# A minibinder against bacterial phosphoheptose isomerase

The target, bacterial phosphoheptose isomerase: MGADFIRPHIEASRDAIASLLGQEAEIARIAALCVETLKAGGKILTCGNGGSATDAMHLTEELVARYRSNRRALPSIALASDPSILTCIANDFGWDAVFARQVEAHGQRGDVLVGFTTSGQSENINRALRLARERGLVTVGFLGKGGGAARPLCDHAVVVASADTARIQEAHTLLLHLVCEAVERAFA

The starting binder, 86 residues long: GMSEEDAYDQAYEAMVKLSKEKGSPLTEEDVEAQIQISVDAYFEANKDFGLSEEAKAKFRAKMRVYILSLRDYLNEQVEKARAAAQ

This is the structural model for those sequences.
């Protein structure tokens, strides 16, 4: 079995991560926003589909449970986490509503909604971002493929310059860890 | 067949290539040409699946939103590159 894909995939990952260079100021603003929100008593809501749902849950877990230090637990809700909520909303209100309805229930002015979406074309994410802005949450997008329809819905966005979902998600893991690092330094 | 995600990926790669080749902002003519190319490719790739006229209209509208957003993003990158060069 040939393994000739390995080096090109590694190089593509390097390039996707390198595309974050030049976006450092926006990354810093996002990290500072998350720190300021948590200090003010607000919370971080996270959402995503598929592999991006795991990215959303990963960020939430690092805030609620632990990243590196024994700092206090910090409030975050991963909207992709509860299958009973997701299936009920999907059945009764449609798949496009699965995150937005939870923003309606949990979102408060000054909270942050972080959407992970590699294409920016997932309507359930975009509907949640729209509702969040209407309700006074600050919207953050970790995006790719030019950012799609999600990009103008985000108060702050980082766009990974890749057409490959897997490479974008690798860069999104770095981004969520950069947020975690900033939070760790502020709360440790 | 071709998924919607595949169609968006192909549009992304085409528009990035065009933006680099031009070195100047993408125009409304560039956008309309790419929308037509992308929807034609998607409809041809899925011709055997019996797409309704409603499904075709919905996809065309979604592709337009995507390509307009992508034009704006790419034109911002061109402007950033020009500013950095001054």
């Amino acid at each position: 079995m040939g393994a000739d894909f390995i080096r090109p995939h590694i190089e593509a990952s390097r390039d996707a991560i390198a595309s974050l260079l030049g976006q450092e100021a926006e990354i810093a603003r996002i990290a500072a926003l998350c720190v300021e929100t948590l200090k003010a008593g607000g919370k971080i809501l996270t959402c995503g589909n598929g592999g991006s749902a795991t990215d959303a849950m990963h960020l939430t877990e690092e805030l609620v449970a632990r990243y590196r230090s024994n700092r206090r637990a910090l409030p975050s809700i991963a909207l992709a986490s509860d299958p009973s909520i997701l299936t009920c909303i999907a059945n009764d209100f449609g798949w496009d509503a699965v995150f937005a309805r939870q923003v309606e229930a949990h979102g408060q002015r000054g909270d942050v909604l972080v959407g992970f979406t590699t294409s920016g074309q997932s309507e359930n994410i975009n509907r949640a971002l729209r509702l969040a802005r209407e309700r006074g949450l600050v919207t953050v997008g970790f995006l790719g493929k030019g950012g799609g329809a999600a990009r103008p819905l985000c108060d702050h966005a980082v766009v990974v310059a890749s057409a490959d979902t897997a490479r974008i998600q690798e860069a999104h893991t770095l981004l969520l860890h950069l947020v975690c690092e900033a939070v760790e330094r502020a709360f440790a | 067949g071709m998924s919607e995600e595949d169609a968006y990926d192909q549009a992304y790669e085409a528009m990035v290539k065009l933006s680099k080749e031009k070195g100047s902002p993408l125009t409304e003519e560039d956008v309309e040409a790419q929308i037509q190319i992308s929807v034609d490719a998607y409809f041809e790739a899925n011709k055997d699946f019996g797409l309704s006229e409603e499904a075709k209209a919905k996809f065309r509208a979604k592709m337009r939103v995507y390509i307009l957003s992508l034009r704006d993003y790419l034109n911002e990158q061109v402007e950033k590159a020009r500013a950095a060069a001054q």

The site consisted mostly of target loops, around Gln121, from Lys145 to Ala149, and at Ser162 and Ala163, with Arg151 on a helix and Val159 on a strand. All residues numbered above 100 here belong to the target.

From the binder's first helix, Glu5 and Asp9 formed salt bridges with Lys145, Tyr8 lay against Gln121, and Tyr12 and Glu13 met Ala163. Its third helix presented Val65, Tyr66, Ser69 and Tyr73 to the site, while Glu76 paired with Arg151.

Nothing was measured in a laboratory: every structure and outcome was computed. Each variant was built on, and compared with, the best design so far, called the template.

## 1. Asp9 to His and Leu70 to Phe

Asp9 to His with Leu70 to Phe was a large predicted loss for binding. Asp9 had paired with the target's Lys145, and Leu70 had grazed Lys145 and Gly146. The variant could not be placed reliably on the target. Lost charge or added bulk might have been responsible, but the replacements could not be judged separately. Both were discarded.

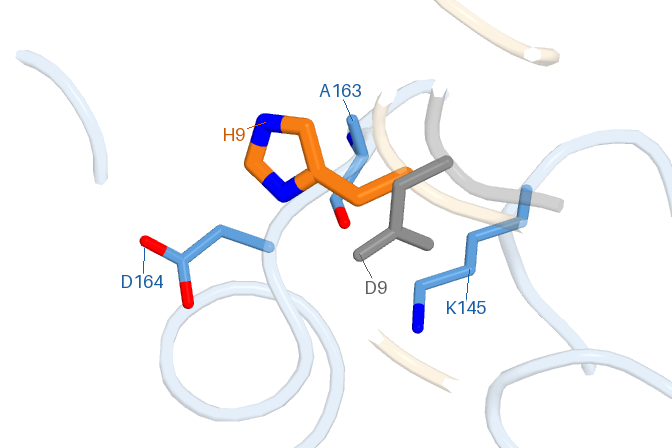
Asp9 to His beside Lys145, Ala163 and Asp164, with the old side chain gray, the new one orange and target residues blue. Only one of the repeated predictions is pictured each time, with dashes for its possible hydrogen bonds; the text counts only contacts that most of the models share.

## 2. Ser24 to Glu

Ser24 to Glu could be regarded as neutral for predicted binding. Neither residue made lasting contact with the target from this binder loop, so the new charge presumably had nothing to act on. Ser24 stayed.

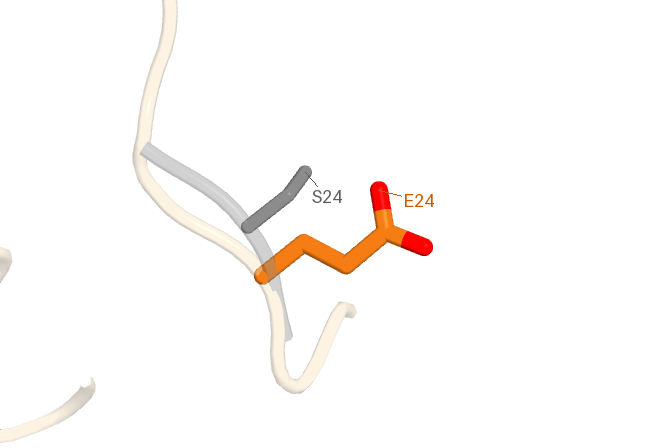
Ser24 to Glu, with no target residue near enough to draw.

## 3. Tyr12 to Met

The Tyr12 to Met variant seemed, by prediction, to bind far less strongly than the template. Tyr12 had rested against the target's Lys145, Ser162 and Ala163; with methionine, no dependable binding mode emerged. A flexible chain probably could not replace the broad, rigid face of the ring. Tyr12 was kept.

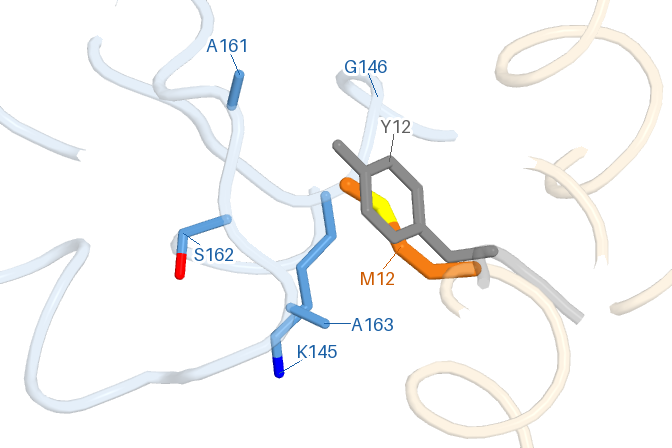
Tyr12 to Met among target Lys145, Gly146, Ala161, Ser162 and Ala163.

## 4. Tyr66 to His

The binder with Tyr66 to His was predicted to underperform the template. Tyr66 had lain against the target's Gln121 and Gly148 and hydrogen-bonded to the backbone of Lys145. Histidine kept to Gln121, adding a hydrogen bond there, while Tyr12 gained contact with Gly146. The smaller ring apparently could not bridge the two loops, and Tyr66 remained.

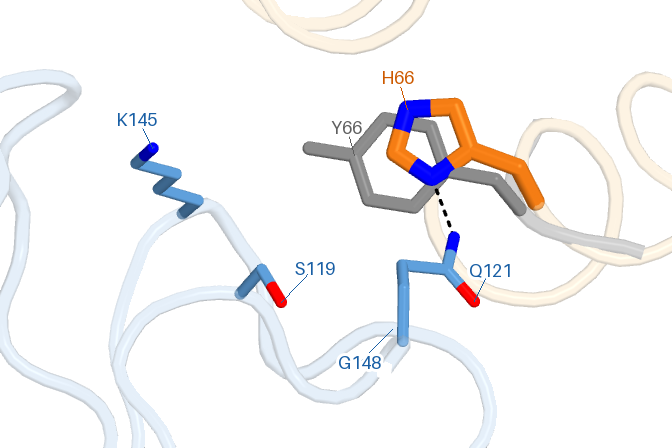
Tyr66 to His near target Ser119, Gln121, Lys145 and Gly148.

## 5. Tyr66 to Trp

If tested, Tyr66 to Trp would be expected to come out behind the template. Tryptophan also held Gln121 but lost Gly148 and the bond to the Lys145 backbone, although Tyr12 gained a hydrogen bond to the Ser162 backbone. With both a smaller and a larger ring disfavored, tyrosine's particular shape and hydroxyl seemed to matter. It was retained.

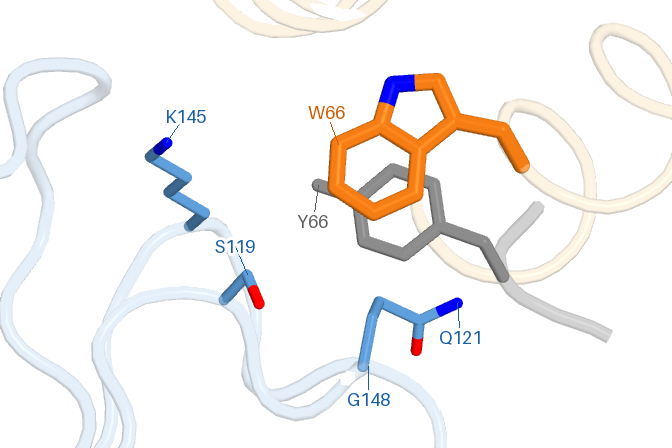
Tyr66 to Trp near target Ser119, Gln121, Lys145 and Gly148.

## 6. Lys62 to Met

Lys62 to Met was computed to be binding-neutral. Both residues only brushed the target's Gln121 from the third helix, which suggested that the charge contributed little. The template was unchanged.

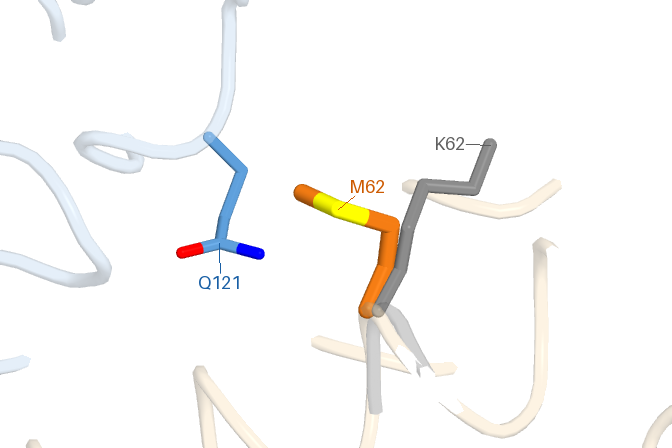
Lys62 to Met beside target Gln121.

## 7. Glu5 to Asp

Glu5 to Asp counted as a neutral replacement for modelled binding. The shorter acid lost the salt bridge to Lys145 and found no other steady partner. That bridge was apparently dispensable here, perhaps because Asp9 also paired with the lysine. Glu5 stayed.

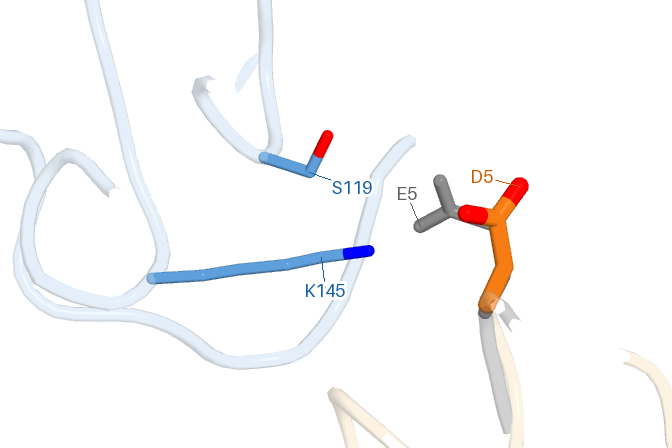
Glu5 to Asp near target Ser119 and Lys145.

## 8. Glu5 to Lys and Leu70 to Phe

The variant combining Glu5 to Lys with Leu70 to Phe appeared in the prediction to bind much more weakly than the template. It settled into no trustworthy position. A positive charge in place of Glu5 could have repelled the target's Lys145, while phenylalanine could have crowded the same loop. Their shares were unresolved, and neither was kept.

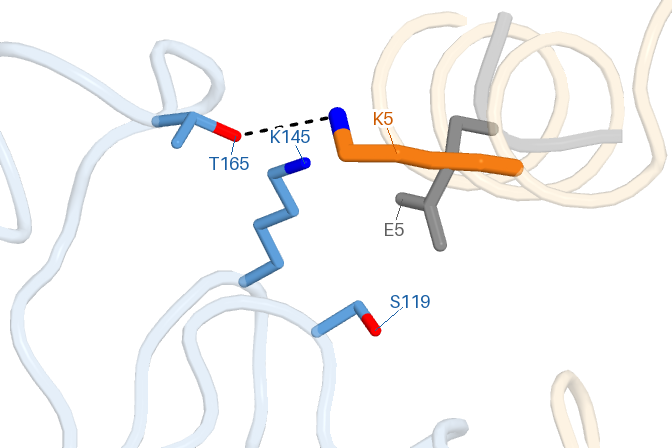
Glu5 to Lys near target Ser119, Lys145 and Thr165.

## 9. Tyr8 to Met and Ser69 to Asn

The binder with Tyr8 to Met and Ser69 to Asn was predicted to outbind the template. Met8 only skimmed the target's Gln121, where the tyrosine had rested. Asn69 stayed against Gly148 but lacked serine's hydrogen bond to its backbone, and Val65 lost contact with Ala149. These losses did not explain the gain, which could be credited to neither replacement alone. The variant became the template.

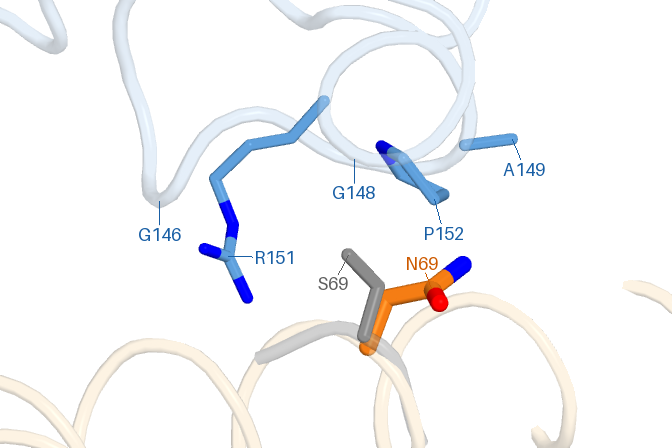
Ser69 to Asn near target Gly146, Gly148, Ala149, Arg151 and Pro152.

## 10. Tyr66 to Phe and Leu70 to Ala

Tyr66 to Phe with Leu70 to Ala would be expected to fall far behind the template in a test. Lacking a hydroxyl, Phe66 kept Gln121 but lost the Lys145 backbone bond and the Gly148 contact. Ala70 fell out of steady reach of the target, and Tyr12 exchanged Ser162 for Gly146. The losses at position 66 echoed those with histidine and tryptophan, though alanine may have added to the cost. Both replacements were dropped.

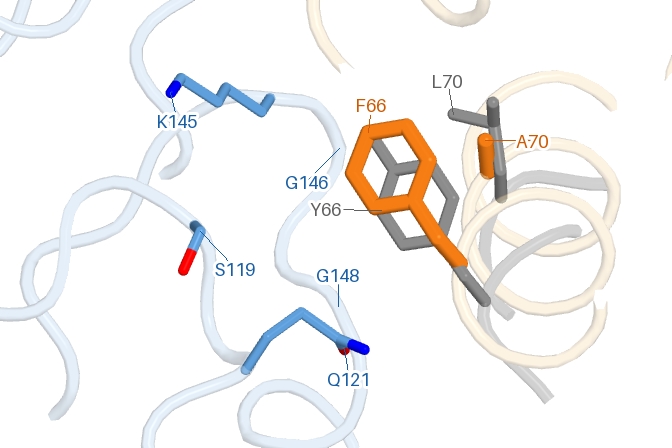
Tyr66 to Phe and Leu70 to Ala near target Ser119, Gln121, Lys145, Gly146 and Gly148.

## 11. Asp9 to Ser

Asp9 to Ser was a predicted gain for binding. In place of the salt bridge, serine hydrogen-bonded to both Lys145 and the backbone of Ala163, and nestled against that alanine. The binder's Met8 also settled onto Gln121. A small hydroxyl side chain linking two target loops seemed to suit this spot better than a charge. Ser9 entered the template.

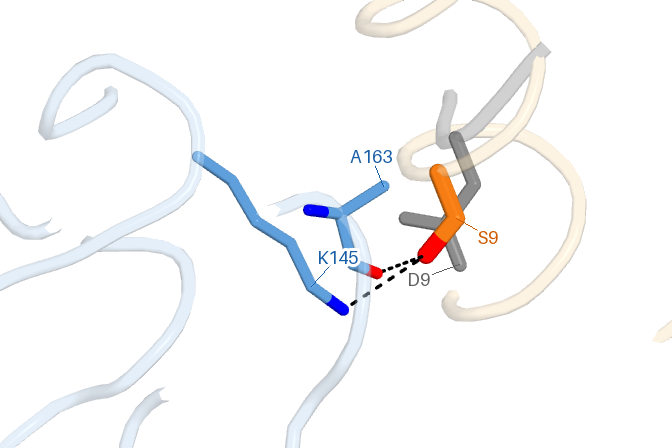
Asp9 to Ser beside target Lys145 and Ala163.

## 12. Tyr12 to Asn

Tyr12 to Asn amounted to a severe downgrade in predicted binding. As with methionine, the binder could no longer be positioned with confidence. Since neither a short polar nor a flexible nonpolar side chain served, the ring's coverage of Lys145, Ser162 and Ala163 probably anchored the interface. Tyr12 stayed.

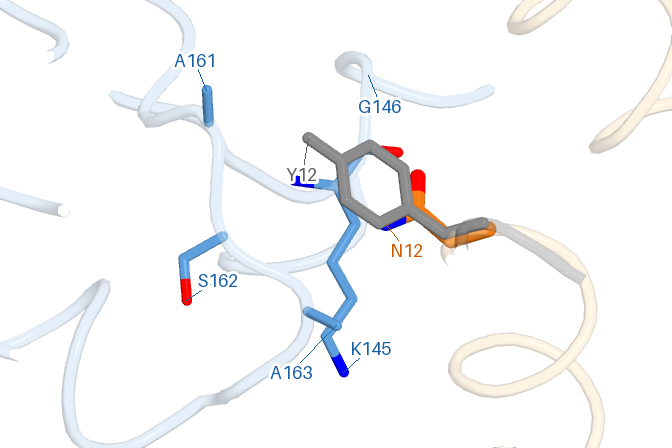
Tyr12 to Asn, laid onto the template's pose, near target Lys145, Gly146, Ala161, Ser162 and Ala163.

## 13. Ser9 to Gln

The Ser9 to Gln variant was modelled as binding far less strongly than the template. Glutamine still touched Ala163 but lost serine's hydrogen bonds, and Met8 slipped from Gln121. The longer side chain was probably too large to place its polar end between Lys145 and Ala163. Ser9 was retained.

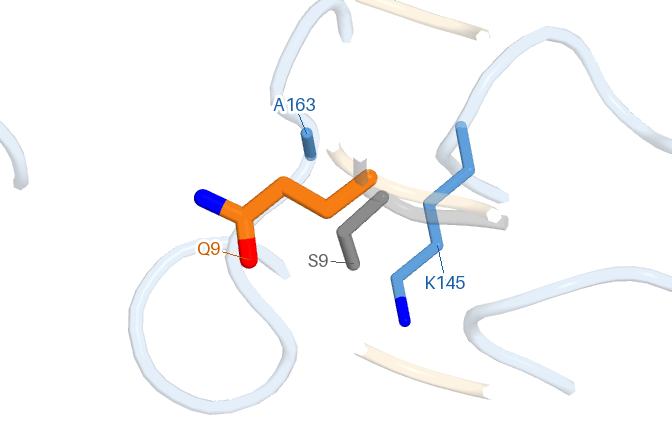
Ser9 to Gln beside target Lys145 and Ala163.

## 14. Glu5 to Arg and Glu76 to Asp

The binder with Glu5 to Arg and Glu76 to Asp fell short of the template in predicted binding. Glu5 had by then been bonding to Thr165 as well as Lys145, and arginine merely grazed both. Asp76 lost the salt bridge to Arg151, presumably for want of reach. Either change could have caused the decline, and both were discarded.

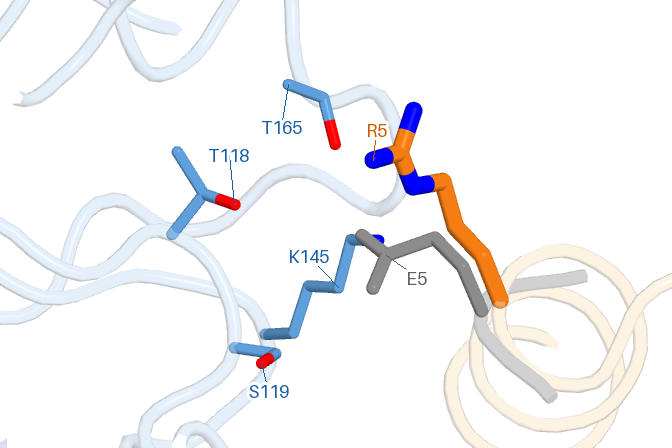
Glu5 to Arg near target Thr118, Ser119, Lys145 and Thr165.

## 15. Asn69 to Gly

In a test, Asn69 to Gly would be expected to trail the template. Glycine gave up the contact with the target's Gly148 and came only fleetingly near Arg151. Removing the side chain probably left a gap, and glycine also tends to destabilize helices. Asn69 remained.

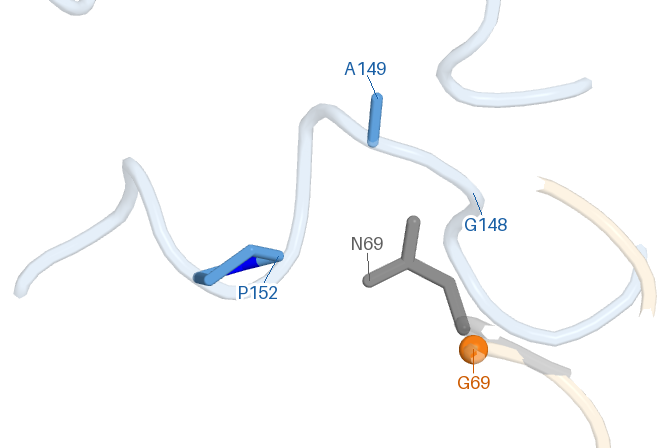
Asn69 to Gly near target Gly148, Ala149 and Pro152.

## 16. Met8 to Tyr

Met8 to Tyr was a computed gain for binding. The restored tyrosine met Ser119 and Gln121, as methionine had. Meanwhile Glu5 traded its hydrogen bond to Thr165 for one to Ser119, and the backbone of Lys62 bonded to Gln121. The rigid ring may have seated the binder better against this loop. The result also suggested that Asn69 had driven the gain in variant 9, although position 9 had since changed. Tyr8 was carried forward.

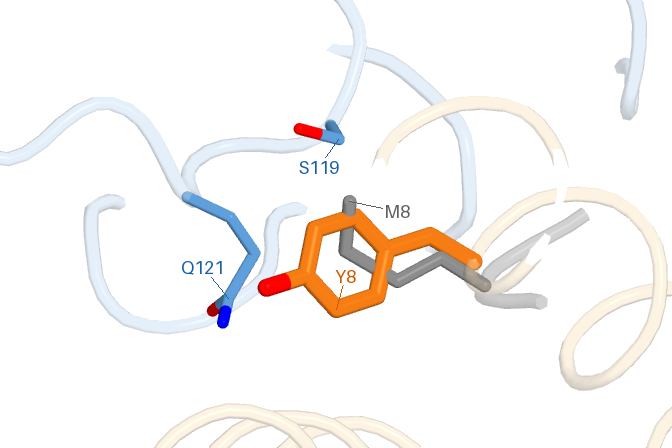
Met8 to Tyr beside target Ser119 and Gln121.

## 17. Leu70 to Val

Leu70 to Val was best read as neutral for predicted binding. Like leucine, valine made only glancing contact with Lys145 and Gly146, while Asn69 picked up the target's Pro152. Either aliphatic residue apparently fitted this marginal position. Leu70 stayed.

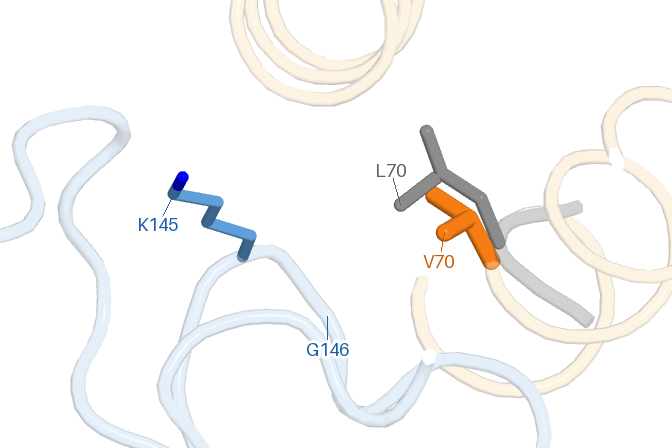
Leu70 to Val beside target Lys145 and Gly146.

## 18. Leu70 to Phe

The Leu70 to Phe variant seemed, in the model, to bind less strongly than the template. Yet the ring pressed against Gly146, Tyr8 hydrogen-bonded to Gln121, Val65 regained Ala149 and Asn69 reached Pro152. These added contacts did not explain the decline, though the bulk may have strained the fit. Phenylalanine may thus have contributed to the larger losses in variants 1 and 8. Leu70 was kept.

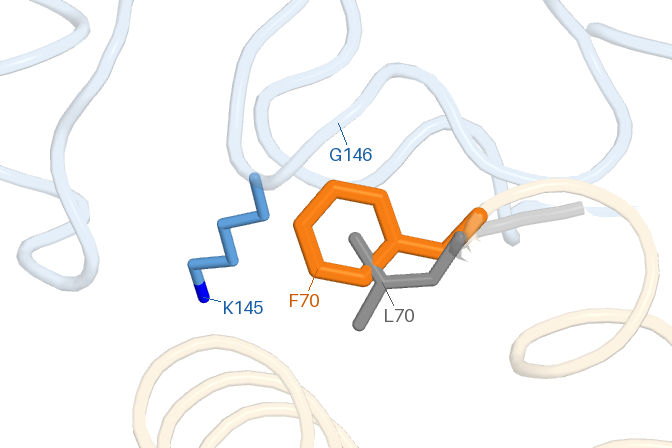
Leu70 to Phe beside target Lys145 and Gly146.

## What the target wanted from a binder

The best design was variant 16: GMSEEDAYSQAYEAMVKLSKEKGSPLTEEDVEAQIQISVDAYFEANKDFGLSEEAKAKFRAKMRVYILNLRDYLNEQVEKARAAAQ

It differed from the start only by Asp9 to Ser and Ser69 to Asn, yet it was predicted to bind far better, with a confidently modelled interface.

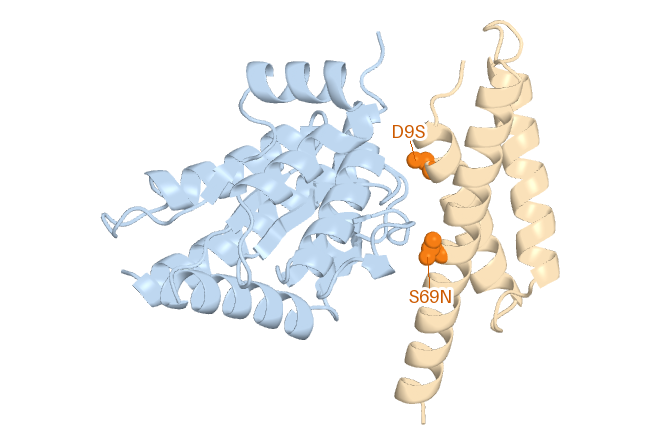
The final complex, with the target pale blue, the binder pale orange and side chains that differ from the start as orange spheres.

The predictions favored tyrosine rings laid across the target's loops: Tyr12 over Lys145, Ser162 and Ala163, Tyr66 spanning Gln121 and Gly148 while bonding to the Lys145 backbone, and Tyr8 against Ser119 and Gln121. They also favored compact polar residues, with serine at position 9 linking Lys145 to Ala163, and asparagine at position 69 against Gly148.

Binder residues Tyr73, against Gly146, Arg151 and Val159, and Glu13, against Ala163, persisted but were never varied. Glu5 and Glu76 complemented the target's Lys145 and Arg151, although aspartate served equally at position 5 on the starting template. Positions 24 and 62 tolerated the replacements tried, and position 70 accepted leucine or valine.

The predictions argued against replacing Tyr12 or Tyr66, and against a long side chain at position 9, glycine at 69 or phenylalanine at 70. A positive charge at position 5 and a shorter acid at 76 were also suspect, though each was tried only alongside another replacement.